# Reshaping a minibinder for serine acetyltransferase

The target is serine acetyltransferase from Pseudomonadota, possibly a single domain of it: MDEALERLRQCINGVRPWPQERFDYLHSTQYCQFLYFLGNTIWRHSGDTEVPTKLFLLNKALNGIDCFYEIELPKVFFIGHSVGIVLAKATYGEHLVLYQNSTVGKNHGVAPVLGSGVVMFPNTAIIGRSQVRSGTVISQGVSVINQDTPGDTIVFAGAAGALEFKPLKKPVLDEIFRL

The starting binder has 71 residues: SRRGLSVEERRKKEYEEFLDILKSIASFAKSKGAKKENLEIMLEAIILAAGDPKVRKELRKAAKEILKEYN

The target's site is mostly helical, with a nonpolar surface formed by M1, L5, F34, L38 and I42. It also offers the aromatic residues F23, Y25 and Y31, a stretch carrying V51, K54, L55 and L58, and the polar residues D2, H45, S46 and D48. The binder faces it with its first two helices. All structures here are computed, and every stated effect on binding reflects a calculated interface score rather than a measurement.

## M42R

What happens when arginine replaces this methionine in the binder's second helix?

Predicted affinity falls sharply. Binder M42 rests against target M1, L5 and F34, whereas the variant cannot be placed reliably. Burying a charge among these nonpolar side chains is probably too costly, and the starting design is kept.

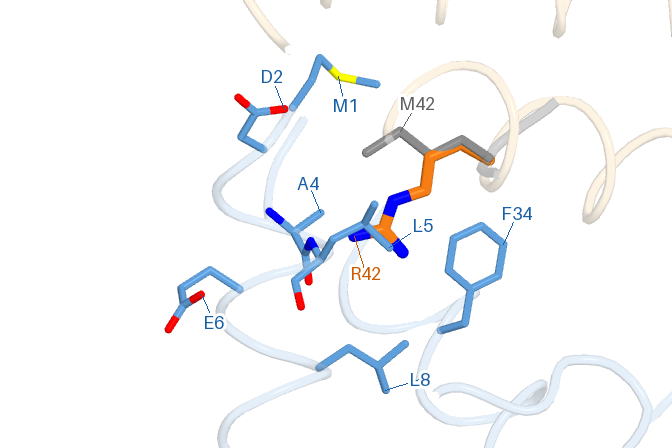
M42R, laid onto the earlier design's pose near target M1, L5 and F34, with the old side chain gray, the new one orange and target residues blue. Each close-up shows one of several predicted models, with close polar atoms joined by dashes; only those that persist from model to model count as bonds in the text.

## E17Q + A29L + I41K

How does the binder fare with two mutations in its first helix and one in its second?

It is predicted to bind more weakly. Binder E17 has no lasting contact, while A29 meets target M1 and I41 meets target F23. The variant's position is uncertain. Leucine may crowd its neighbor, or lysine may suit an aromatic partner poorly, but this round cannot separate the effects. None of the mutations is retained.

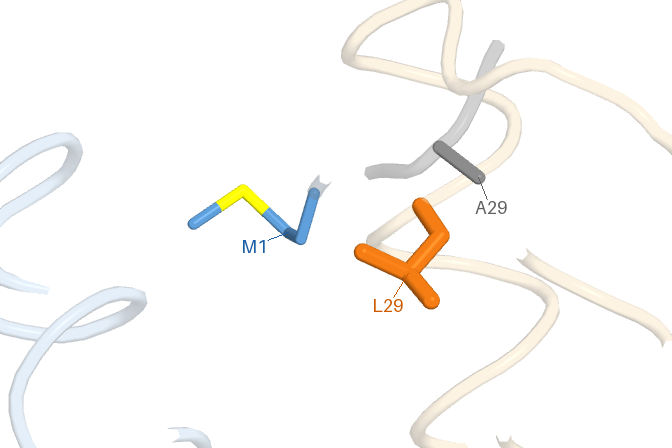
A29L beside target M1.

## N38F + I41M + M42A

What follows from redistributing nonpolar bulk along the second helix?

The variant is far inferior by the score and is set aside. Originally, binder N38 hydrogen-bonds to target D2, I41 touches target F23, and M42 lies against target M1, L5 and F34. No dependable arrangement emerges afterward. Phenylalanine lacks asparagine's bonding groups and alanine lacks methionine's reach, so either could be responsible.

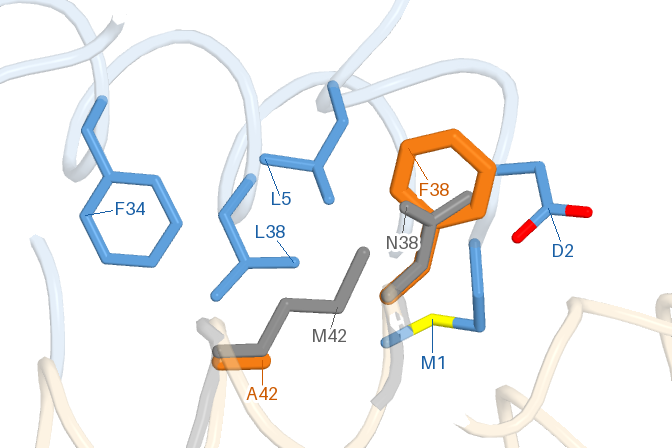
M42A and N38F, laid onto the earlier design's pose near target M1, D2, L5 and F34.

## L48A

What does trimming a second-helix leucine to alanine do?

Predicted affinity rises greatly, making this the best design so far. Both side chains touch target Y25, but with alanine, binder A45 also reaches target F23 and binder I46 reaches target F34. The smaller residue seems to let the helix settle closer to the aromatic patch.

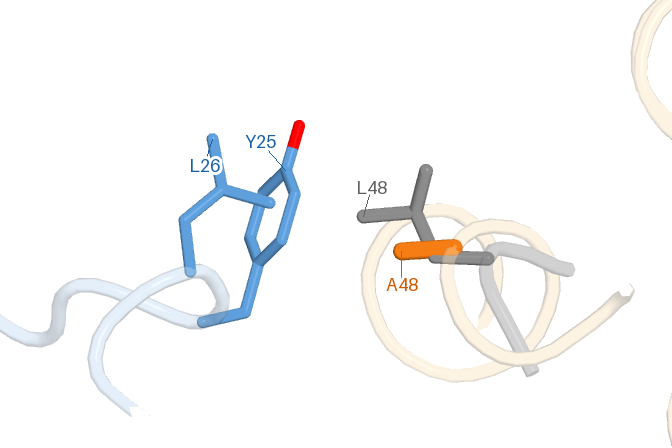
L48A beside target Y25 and L26.

## I21F

With L48A in place, how does an aromatic ring serve at this first-helix position?

The binder is predicted to bind more tightly, and I21F is carried forward. Isoleucine leans on target K54, while phenylalanine extends to target L55 as well. The added nonpolar contact plausibly outweighs a lost one between binder A49 and target Y31.

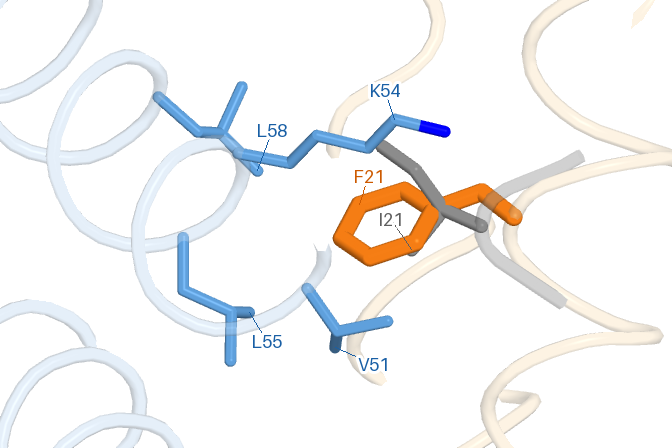
I21F with target V51, K54, L55 and L58.

## F28L + G33N + N38T

What if both contact helices and their connecting loop change together?

The combination is predicted to destabilize the complex severely and is dropped. Binder F28 spans target M1, I42, D48 and V51, G33 grazes target D2, and N38 hydrogen-bonds to that same aspartate. The variant has no well-defined binding position. Loss of the broad ring or the hydrogen bond could explain this, though neither is tested alone here.

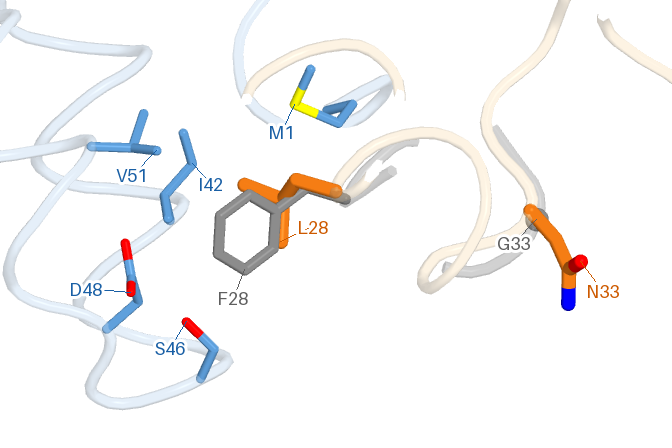
F28L and G33N with target M1, I42, S46, D48 and V51.

## M42V + E44F + A45I

How does the second helix take one smaller side chain and two larger ones?

Much weaker binding is predicted, so the best design so far stands. Binder V42 misses target L38, which methionine now reaches, and F44 loses glutamate's hydrogen bond and packing with target Y25. Binder I45 touches more of the aromatic patch than alanine does, and some new contacts form elsewhere, but binder F28 leaves target M1 and binder I41 leaves target F23. The mutations together may shift the binder into a poorer fit.

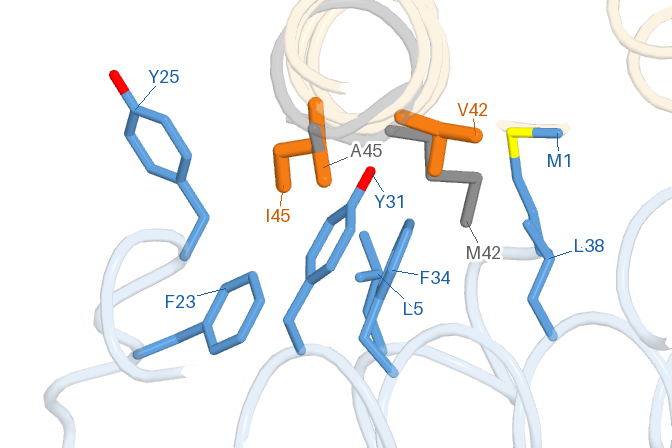
A45I and M42V among target F23, Y25, Y31, F34 and L38.

## A29M + E44W + I46L

What comes of enlarging a residue in each contact helix while swapping isoleucine for leucine?

This set is predicted to be very harmful and is not kept. Beforehand, binder A29 touches target M1, E44 hydrogen-bonds to target Y25, and I46 meets target F34. Crowding by methionine or tryptophan is plausible, but the variant's modelled placement is too uncertain to show it.

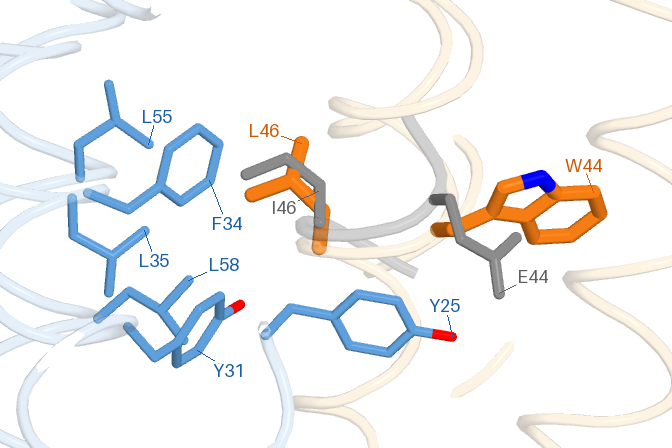
I46L and E44W near target Y25, Y31, F34 and L35.

## N38D

Does exchanging an amide for a similarly shaped acid matter in the second helix?

Predicted affinity falls steeply, and asparagine stays. Binder N38 hydrogen-bonds to target D2 and lies against target L5, while the aspartate variant finds no convincing position. Aspartate's charged side chain cannot donate that bond and probably repels target D2.

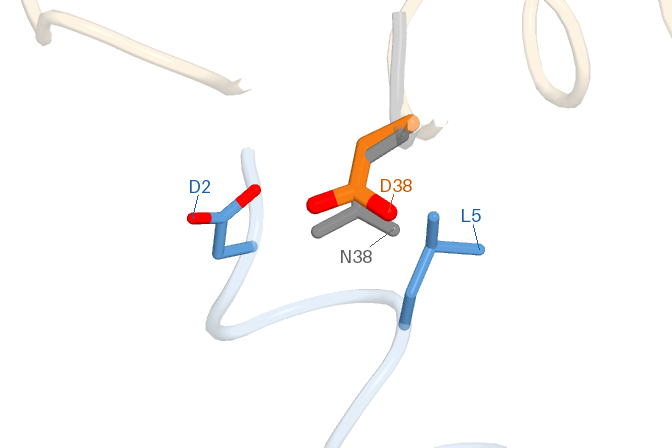
N38D beside target D2 and L5.

## A29V

What is the effect of a modestly larger side chain here in the first helix?

Valine is far inferior by the score, so alanine remains. Either residue touches target M1, but in the variant binder E44 loses its hydrogen bond and packing with target Y25. Extra bulk may tilt the binder, which would also fit the earlier rounds containing A29L and A29M. Valine also favors helices less than alanine does.

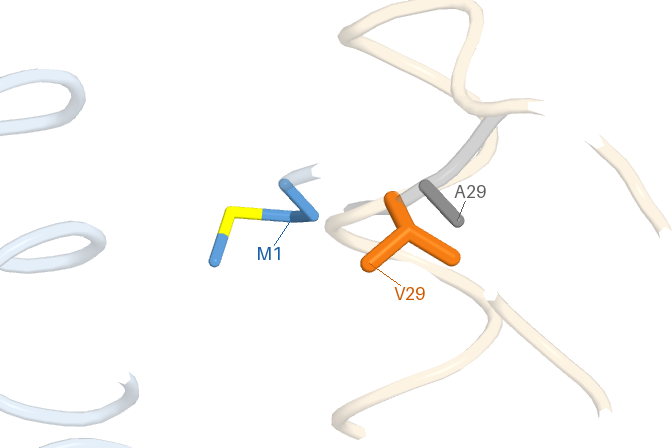
A29V beside target M1.

## L67M

What about a mutation in the third helix, away from the interface?

The variant is predicted to bind more weakly and is discarded. Neither side chain keeps contact with the target, though binder I46 loses touch with target F34. The contacts offer no direct explanation, but altered packing within the binder is possible.

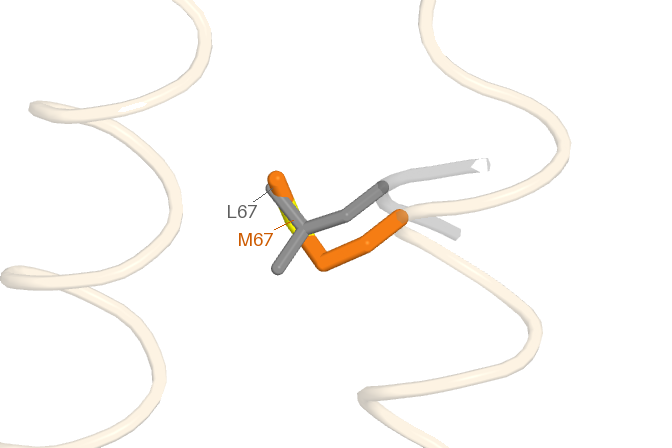
L67M, with no target residue near enough to draw.

## K32E

How does reversing a charge near the end of the first helix play out?

It is predicted to stabilize the complex, and K32E joins L48A and I21F. Lysine touches target M1 and hydrogen-bonds to the backbone of target H45. Glutamate instead bonds to the backbone of target M1 and to target H45, which it also rests against. A hydrogen-bond acceptor appears to suit this spot, even though binder N38 loses its packing against target D2.

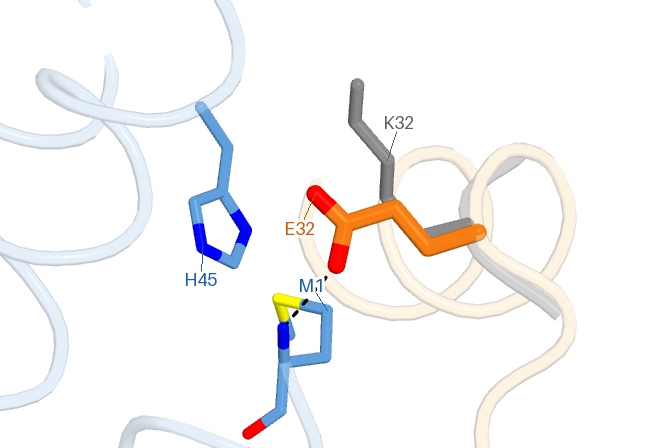
K32E with target M1 and H45.

## R3K

Does the choice of positive residue matter in the binder's opening loop?

The mutation is predicted to be harmless, with essentially no change in the score. Neither arginine nor lysine engages the target consistently. The best design so far keeps R3.

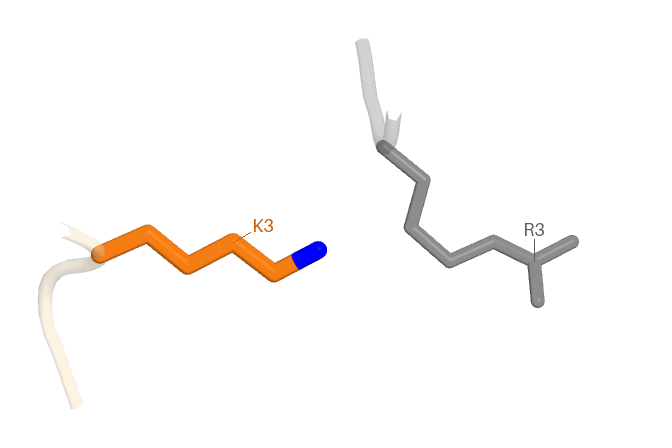
R3K, with the old binder laid onto the new pose and no target residue near enough to draw.

## F18L + F21I + E69K

What results from removing two first-helix rings and reversing a third-helix charge?

Predicted affinity rises, and all three mutations are carried forward. Binder F18, which touches target L58 in the starting design, has no lasting contact by now, and neither do L18, E69 or K69. Restoring binder I21 gives up target L55 but keeps target K54. Elsewhere, binder S24, I25 and A45 gain target V51, L38 and F23 respectively, while binder M42 loses target L38.

The binder may be settling differently as a whole, and no single mutation can be credited. Since I21F alone is predicted to be helpful in an earlier round, the gain here does not show that isoleucine is preferable.

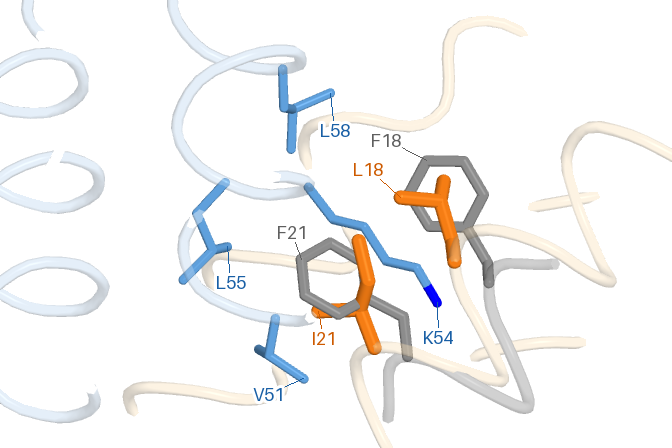
F21I and F18L with target V51, K54, L55 and L58.

## I21E

How does glutamate do at this first-helix position beside a target lysine?

The binder is predicted to bind far more weakly, so isoleucine is retained. Binder I21 lies against target K54, while the variant has no trustworthy placement. Although a salt bridge might seem possible, lysine also has a long hydrocarbon stem. This position probably needs nonpolar packing, which isoleucine and phenylalanine both supply.

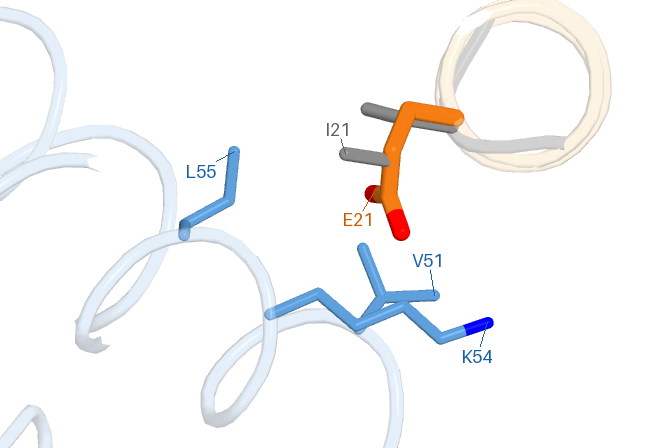
I21E, laid onto the earlier design's pose near target V51, K54 and L55.

## S24W + F28N + E32Y

What happens when aromatic bulk moves from binder position 28 to the helical turns on either side?

Predicted affinity falls a long way, and the mutations are rejected. Binder W24 reaches target I42 and D48 in addition to serine's partner, V51. However, binder N28 only brushes target M1, where phenylalanine covers target M1, I42, S46, D48 and V51. Binder Y32 loses glutamate's hydrogen bonds, and binder I25, K35 and A45 each lose some packing. Tryptophan apparently cannot offset the combined losses.

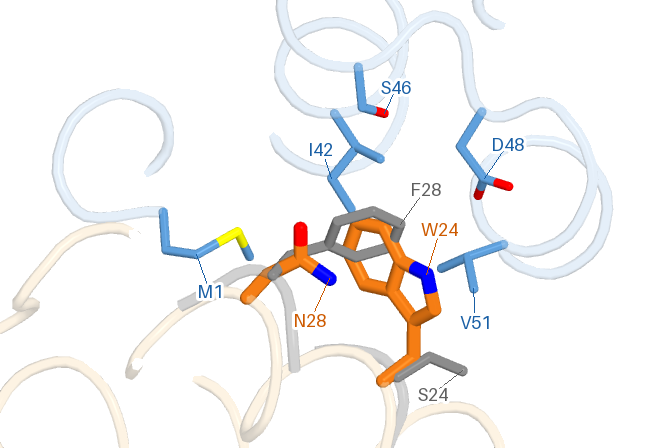
F28N and S24W with target M1, I42, S46, D48 and V51.

## F18L + K32E + L48A + E69K

The best design overall carries these four mutations, with binder position 21 back at isoleucine. It has a confidently modelled interface and is predicted to bind far more tightly than the start.

Its sequence is: SRRGLSVEERRKKEYEELLDILKSIASFAKSEGAKKENLEIMLEAIIAAAGDPKVRKELRKAAKEILKKYN

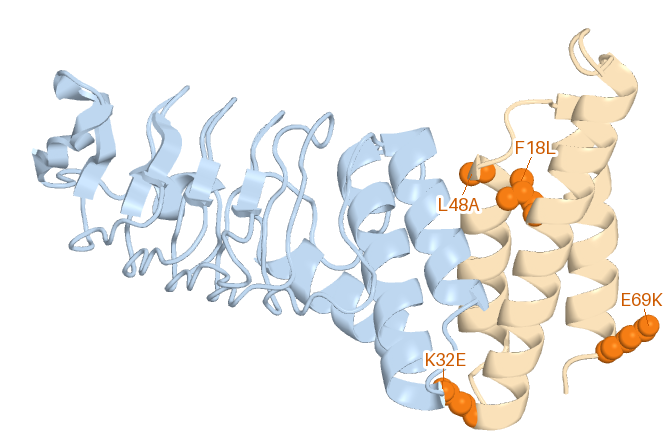
The whole final complex, with the target pale blue, the binder pale orange and side chains that differ from the start as orange spheres.

## What this target wants from a binder

The predictions favor a nonpolar center, with binder F28 spread over target M1, I42 and V51, and binder M42 reaching target M1, L5 and F34. The case for the ring at 28 rests on its contacts and on combined mutations. Binder position 21 is best kept hydrophobic beside target K54.

Close approaches favor small side chains. Alanine is preferred at binder position 29, against target M1, and at 48, against target Y25. It may also suit binder position 45, although that is never varied alone.

Among polar contacts, the predictions favor a donor, binder N38, for target D2 and an acceptor, binder E32, for target H45 and the M1 backbone. They argue against arginine at binder position 42, acids at 21 or 38, and extra bulk at 29 or 48.